# Nanobody recognition of a bacterial nucleotidyl transferase domain protein

The target is a bacterial polymerase nucleotidyl transferase domain-containing protein.

Target sequence, possibly a single domain: MAKIPPQVIESIKKFKERISSDLKITKVILFGSYSKGTFSEGSDIDLCIIAENVDNSFLSTLRIAPKVIGIDLRIEPLVFSLKDYEENSNFGILKEVKEKGIEI

Starting nanobody, numbered sequentially along the chain: EVQLVESGGGLVQPGGSLRLSCAASGYPFDRLGFGWYRQAPGKGREFVAAIDGSGDTYYADSVKGRFTISRDNSKNTVYLQMNSLRAEDTAVYYCAALRDDNPAHRYWGQGTQVTVSS

Here is the predicted structure of the unmutated complex.
């Protein structure tokens, strides 16, 4: 079982709060090395943001990416719509997120 | 791994034009999506324009009609054509890239300065 450092959780919560006016967030899911317990100092904090008001995942991701500045530069957010998350579970990064991700 | 080098910044008068370039290496170019961002002194970094792997383009409202993002696969380069420049466009402009197989991770260039002075 992965034990997430408390400072990483704090950073994620600050980031979620900061982007809440931009996105109608349904879930915030930590994945990658921190969720699998394979992290080291300086590892990226890979976040999957599931939101209802996402027309284009690429554009939404690019718009919120700079909002990590002043919180934690290790955060690497990726945005998906709730529809894509629910319908596209068996391929690519969403498979890892669903199988090994930790909802925050 | 993915490396991005911006160029083409400089000093320009209001109403003038500049073209920024972002040369990409270290990953197949057609499998990258790109964005341009800018950061004015004392402000946060903000989105300007993006182009995905399919070539679809997206713009911030403040630059629509004035800026055009494009890509040239033969030169592994993304461009930002900036027309009708204004003083408020003064900023360091950054290129960013996302890989198709790991879109959570962003690659950033070092930035190029654009100064629009009266």
């Amino acid at each position: 079982m992965a034990k997430i450092p408390p400072q990483v959780i704090e950073s994620i919560k600050k980031f979620k709060e900061r982007i809440s006016s931009d996105l109608k967030i349904t879930k915030v899911i930590l994945f990658g090395s921190y969720s699998k317990g394979t992290f080291s100092e300086g590892s990226d904090i890979d976040l999957c943001i599931i939101a209802e008001n996402v027309d284009n995942s690429f554009l939404s991701t690019l718009r919120i990416a700079p909002k990590v500045i002043g919180i934690d530069l290790r955060i690497e957010p990726l945005v998906f719509s709730l529809k894509d998350y629910e319908e596209n579970s068996n391929f690519g990064i969403l498979k890892e997120v669903k199988e090994k991700g930790i909802e925050i | 791994e993915v490396q991005l080098v911006e160029s083409g910044g400089g000093l320009v008068q209001p109403g003038g034009s500049l073209r920024l370039s972002c040369a990409a290496s270290g990953y197949p170019f057609d499998r990258l999506g790109f964005g341009w961002y800018r950061q004015a002194p004392g402000k946060g970094r903000e989105f300007v324009a993006a182009i995905d792997g399919s070539g679809d383009t997206y713009y911030a409202d403040s630059v629509k009609g004035r800026f055009t993002i494009s890509r040239d696969n033969s030169k592994n380069t993304v461009y930002l054509q900036m027309n009708s420049l204004r003083a408020e466009d003064t900023a360091v402009y950054y290129c960013a890239a996302l890989r198709d197989d790991n879109p959570a991770h962003r690659y950033w260039g070092q930035g190029t300065q654009v100064t629009v002075s009266s």

All structures and changes in binding described here come from prediction, not measurement.

## 1. G33D+Y58F

The predicted change in binding for G33D+Y58F is a decrease. The mutant adds an acid to CDR1 and removes a hydroxyl from CDR2. Neither it nor the starting nanobody docks convincingly, so contacts cannot explain the loss. The starting design remains the current lead.

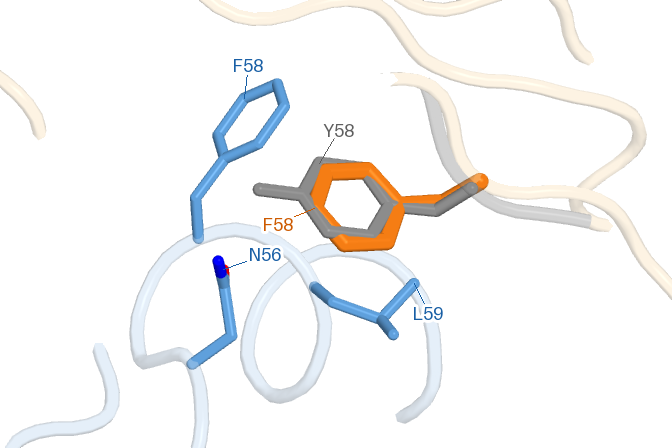
Y58F near target Asn56, Phe58 and Leu59, with the old side chain gray, the new one orange and target residues blue. Throughout, dashed lines are the polar contacts of just the one model drawn; some don't hold up in repeat predictions, and the text doesn't count them.

## 2. A104S

What A104S produces, in the model, is essentially unaltered binding. The added hydroxyl makes CDR3 a little more polar, but the binding geometry stays uncertain. The mutation is set aside.

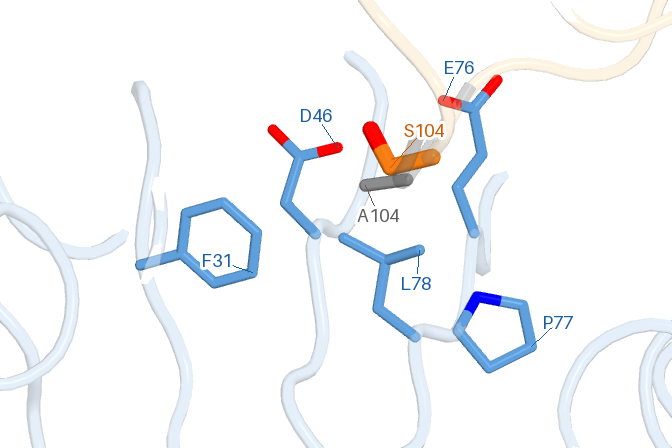
A104S with target Phe31, Asp46, Glu76, Pro77 and Leu78.

## 3. L98I

With L98I, the predicted complex stays about as strong as before. Moving the branch point of this hydrophobic CDR3 side chain still yields no reliable placement, and Leu98 is retained.

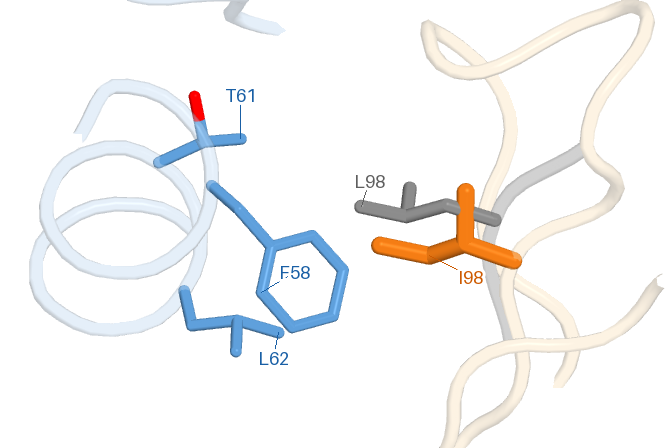
L98I with target Phe58, Thr61 and Leu62.

## 4. D100E+P103M+A104T

CDR3 is changed by D100E+P103M+A104T, and what follows for predicted binding is enhancement. The nanobody now takes up a defined position, with Glu100 against target Phe58, Met103 against Ser57 and Thr104 against Ile93, all helical residues. Longer side chains and release from proline's backbone constraint may help the loop fit, though no single mutation can be credited. This mutant becomes the current lead.

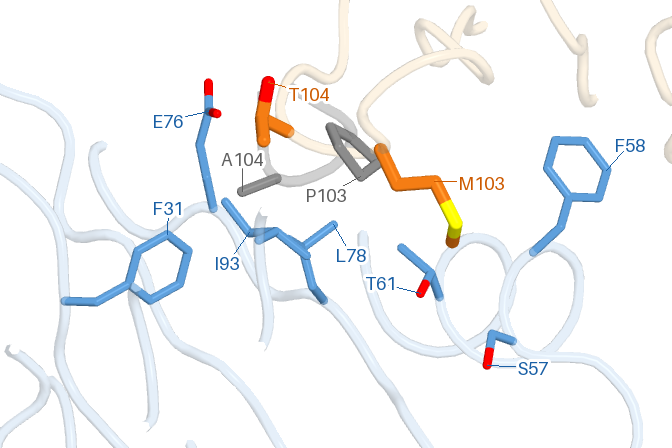
P103M and A104T with target Phe31, Ser57, Phe58, Thr61, Glu76, Leu78 and Ile93.

## 5. Y58F+T104I+H105Y

Introducing Y58F+T104I+H105Y lowers the predicted affinity. In the current lead, binder Tyr58 hydrogen-bonds to target Asn56 and rests on Leu59, Thr104 meets Ile93, and His105 grazes Asp44 and Glu76. The mutant has no dependable docking. Phenylalanine cannot make the hydrogen bond, a plausible cost, but the larger CDR3 residues could also be responsible. None is kept.

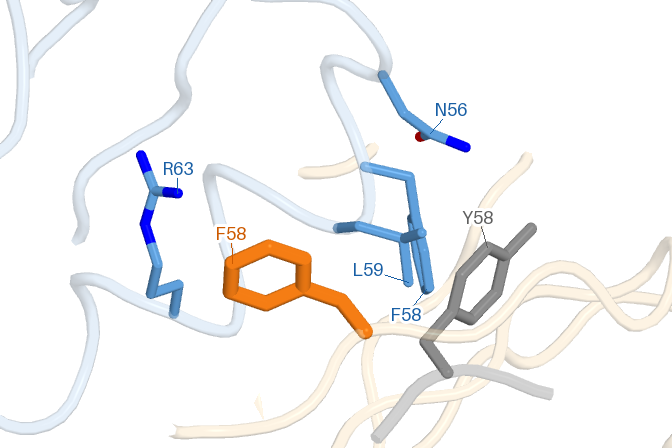
Y58F with target Asn56, Phe58, Leu59 and Arg63.

## 6. D52W

For D52W, the computed change in binding is a large decrease. Asp52 of CDR2 lies against target Phe58, and with tryptophan the docking becomes uncertain. An aromatic neighbor might seem to suit phenylalanine, but the indole probably needs more room than this site offers. Asp52 stays.

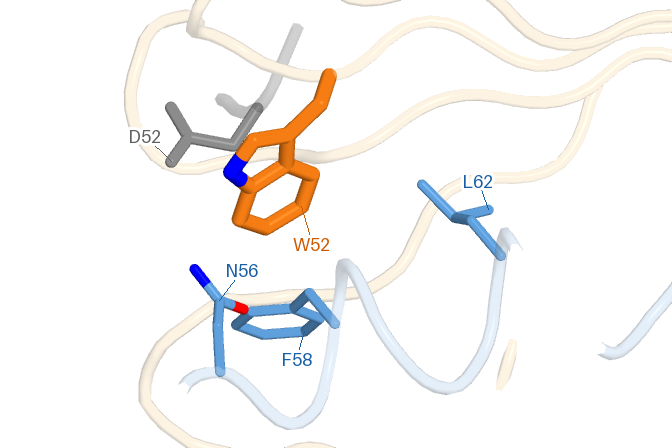
D52W with target Asn56, Phe58 and Leu62.

## 7. E100I+T104S

E100I+T104S produces much the same predicted binding. The new residues lose the contacts with target Phe58 and Ile93, and binder Arg106 gives up its hydrogen bond to the backbone of target Thr61. Meanwhile, framework Phe47 gains packing on target Leu62. The lost contacts may be dispensable or offset by this gain. The current lead is unchanged.

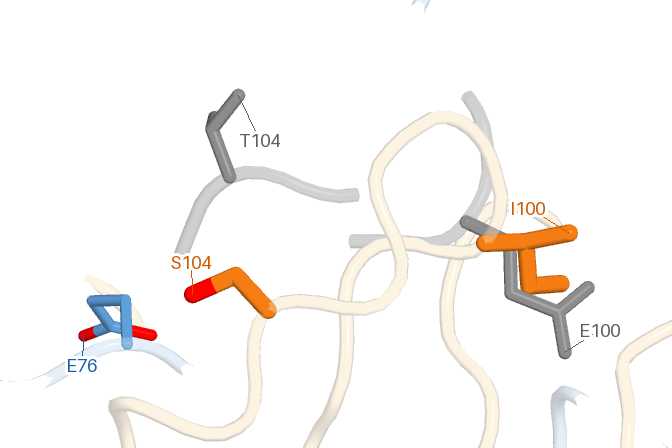
T104S and E100I near target Glu76, with the old binder laid onto the new pose.

## 8. A50L

Owing to A50L, the modelled complex weakens sharply. Ala50 of CDR2 only brushes target Phe58, Leu59 and Leu62, which might suggest a cavity to fill. With leucine, however, no trustworthy binding geometry remains, so the space is probably too shallow for it. The mutation is dropped.

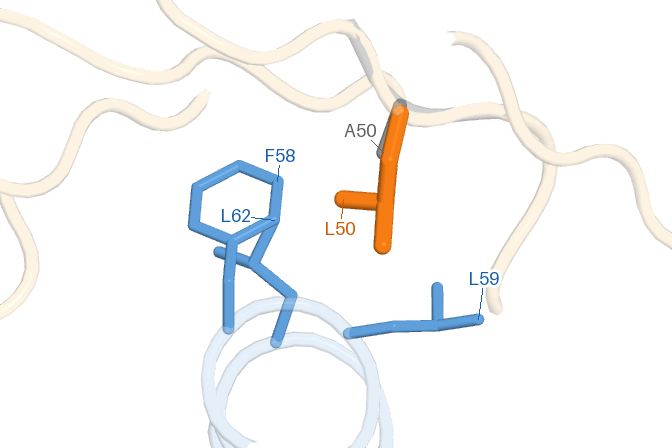
A50L with target Phe58, Leu59 and Leu62, the mutant laid onto the earlier design's pose.

## 9. I51F

CDR2 is changed by I51F, and predicted binding is impaired. Ile51 scarcely reaches target Phe58, yet replacing it leaves the nanobody without a clear placement. This position usually faces into the nanobody fold, so the ring may act indirectly by distorting the loop. Ile51 is kept.

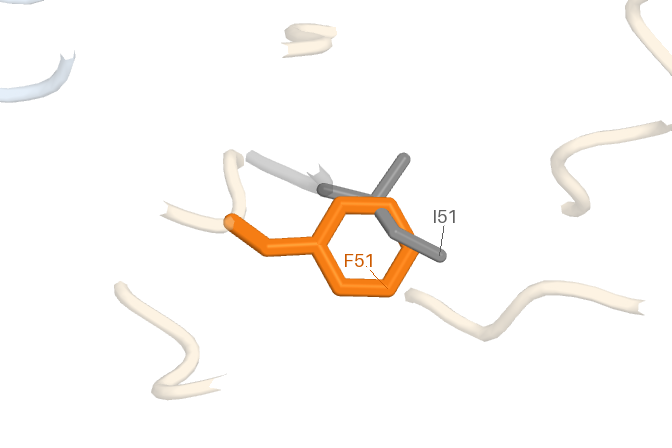
I51F, with no target residue close enough to be drawn.

## 10. R106D

Introducing R106D into CDR3 keeps the predicted affinity about level. Arg106 hydrogen-bonds to the backbone of target Thr61 and lies across Thr61, Leu62 and Ala65. Aspartate instead sits against target Glu76, bringing like charges together, while binder Met103 gains contact with target Phe91. That this exchange is tolerated suggests arginine contributes little overall. The mutant is not adopted.

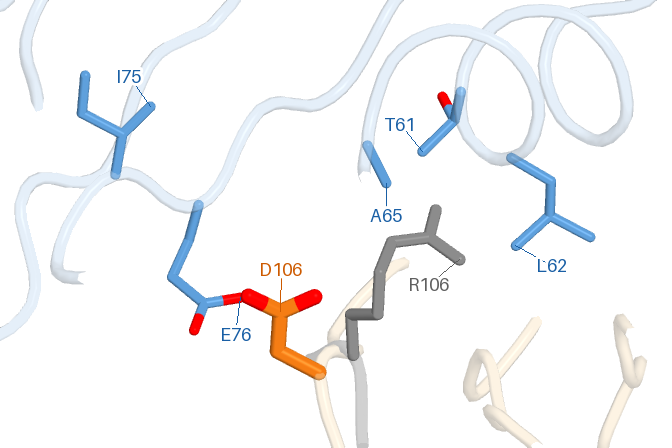
R106D with target Thr61, Leu62, Ala65, Ile75 and Glu76.

## 11. R106V

The computed change in binding for R106V is an increase. Valine gives up arginine's hydrogen bond and wider reach and simply packs against target Leu62, while binder Thr104 loses its contact with Ile93. A compact nonpolar group probably suits this hydrophobic helix face better than either arginine or aspartate, whose charges are costly to shield from water. This mutant is now the current lead.

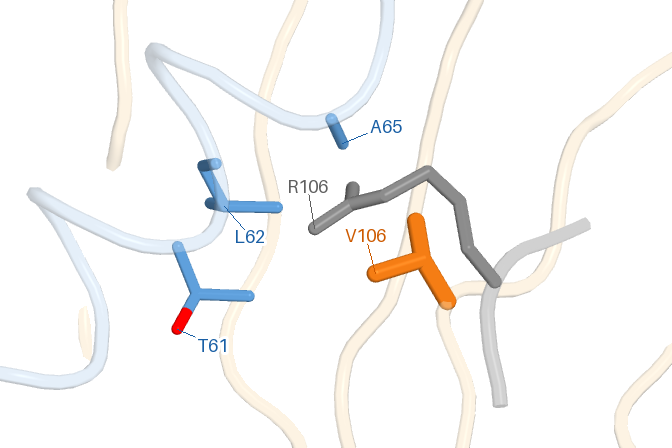
R106V with target Thr61, Leu62 and Ala65.

## 12. D101R

What D101R yields is virtually unchanged predicted binding. Asp101 in CDR3 has no persistent target contact, and arginine only skims target Asn90 and Phe91. The position seems too peripheral for a charge reversal to matter, and aspartate remains.

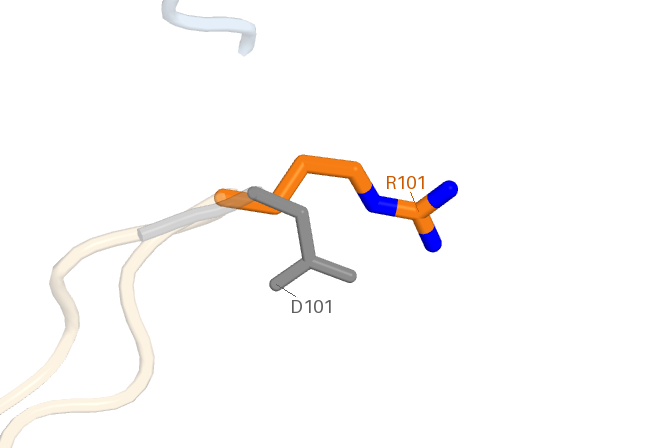
D101R, with no target residue near enough to be drawn.

## 13. M103E

Owing to M103E, the predicted complex weakens. In the current lead, Met103 nestles among target Ser57, Leu78, Phe80 and Phe91. Glutamate holds none of these contacts steadily, and binder Leu98 also loses its packing on target Thr61. This largely nonpolar patch likely welcomes a flexible thioether but cannot repay the dehydration of a carboxylate. Methionine stays.

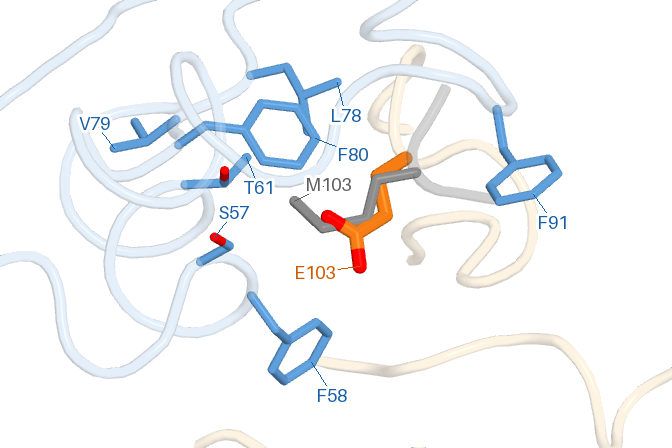
M103E with target Ser57, Phe58, Thr61, Leu78, Val79, Phe80 and Phe91.

## 14. A50G+T104D

The binder is changed by A50G+T104D, with no net effect on computed binding. Glycine loses the contact that Ala50 now makes with target Phe58, while Asp104 grazes target Leu78 just as threonine does. Unless the two effects cancel, position 50 tolerates shrinking far better than growing to leucine. Neither mutation is carried forward.

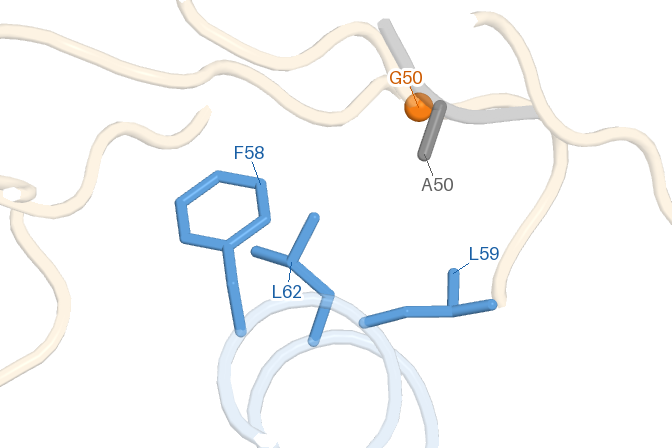
A50G with target Phe58, Leu59 and Leu62.

## 15. G33V

Introducing G33V into CDR1 reduces the expected affinity. Gly33 makes marginal contact with target Phe58, and the valine mutant no longer docks reliably. Glycine may leave clearance for the ring or allow a needed backbone shape. Either would also fit the loss in the earlier mutant containing G33D. Gly33 is retained.

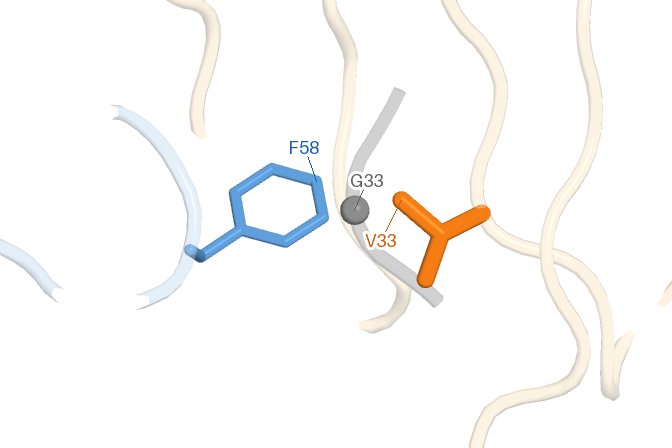
G33V with target Phe58.

## 16. H105R

For H105R, the predicted change in binding is an increase. His105 in CDR3 rests against target Glu76. Arginine keeps that packing and forms salt bridges with Glu76, on a strand, and Asp44, in a loop; binder Leu98 also gains contact with target Leu62. A long, positively charged side chain probably complements these acids better than a shorter, mostly neutral histidine. The mutant becomes the current lead.

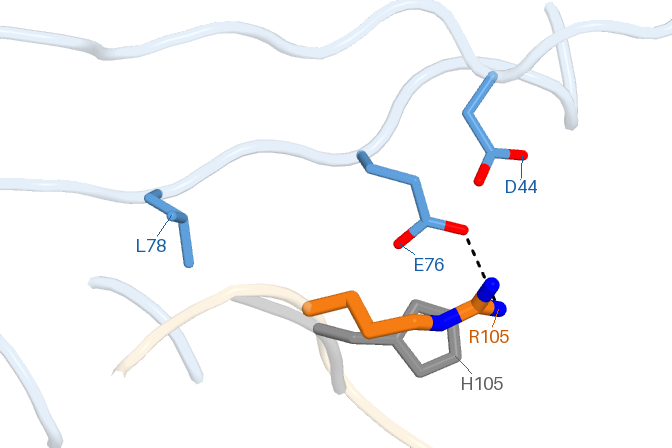
H105R with target Asp44, Glu76 and Leu78.

## 17. G35T

What G35T produces, in the prediction, is much weaker binding. Gly35 of CDR1 lightly touches target Leu62, and with threonine the binding geometry becomes uncertain. A branched side chain plausibly takes up space needed by the target helix or by neighboring binder residues. Glycine stays.

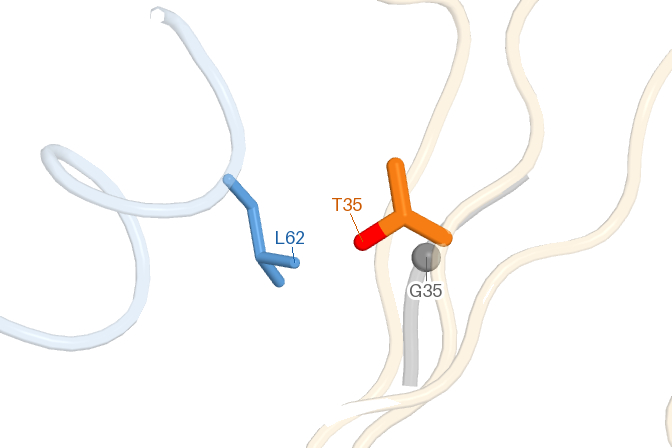
G35T with target Leu62.

## 18. R31D+R99P

Owing to R31D+R99P, the modelled complex strengthens. Neither position 31 in CDR1 nor position 99 in CDR3 touches the target consistently, before or after, and binder Met103 loses its contact with target Leu78. The contacts therefore do not explain the gain. Proline might stiffen CDR3, or reduced positive charge might help, but the mutations are not tested separately. Both are kept.

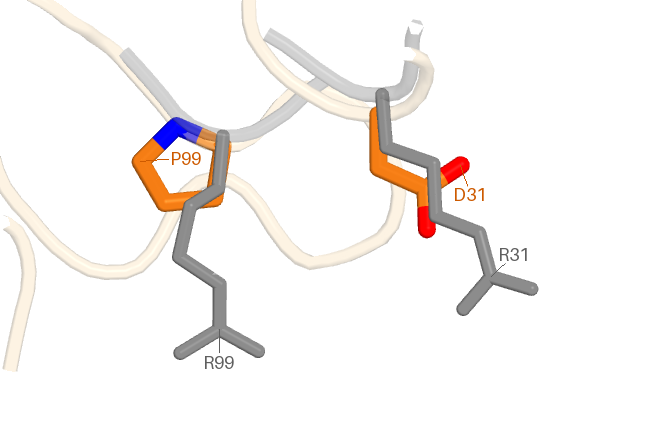
R31D and R99P, with no target residue within drawing distance.

## What the target wants from a binder

The last mutant is the best overall. It carries R31D+R99P+D100E+P103M+A104T+H105R+R106V, has a confidently modelled interface, and is predicted to bind far better than the starting nanobody.

Final sequence: EVQLVESGGGLVQPGGSLRLSCAASGYPFDDLGFGWYRQAPGKGREFVAAIDGSGDTYYADSVKGRFTISRDNSKNTVYLQMNSLRAEDTAVYYCAALPEDNMTRVYWGQGTQVTVSS

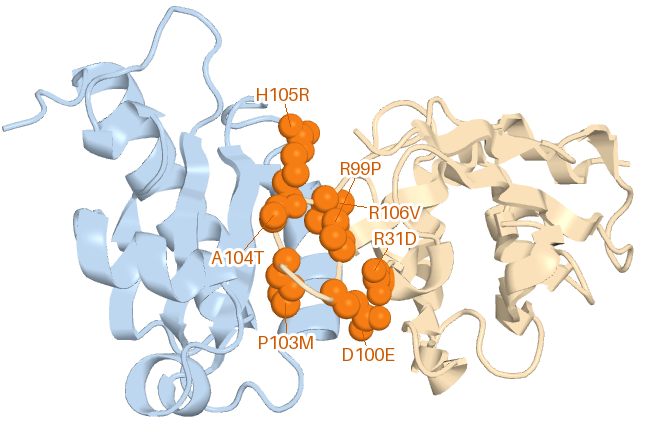
The final complex, with the target pale blue, the binder pale orange and side chains that differ from the start as orange spheres.

The predictions favor close, mostly nonpolar coverage of the target's helical surface from Ser57 to Pro66. Binder Leu98 covers Phe58, Thr61 and Leu62, a compact valine at 106 meets Leu62, and Asp52 and Glu100 also lie against Phe58. Binder Tyr58 packs on Leu59 and hydrogen-bonds to Asn56.

The framework shares this work, although its contacts are not tested by mutation. Its Tyr37 hydrogen-bonds to the backbone of target Leu62 and packs on Leu62 and Pro66. Binder Phe47 meets target Leu59 and Arg63, Trp108 meets Ala65 and Pro66, and Arg45 meets Pro66 and Ile69.

In CDR3, the models favor a flexible hydrophobic residue at 103, against target Ser57, Phe58, Phe80 and Phe91, and arginine at 105, paired with target Asp44 and Glu76. Positions 101 and 104 appear more permissive, while Asp31 and Pro99 are favored together for reasons that remain unclear.

The predictions disfavor an acid at binder position 103 and added bulk at 33, 35, 50, 51 and 52. At most of these positions, a small residue seems to serve by leaving the target helix room to approach.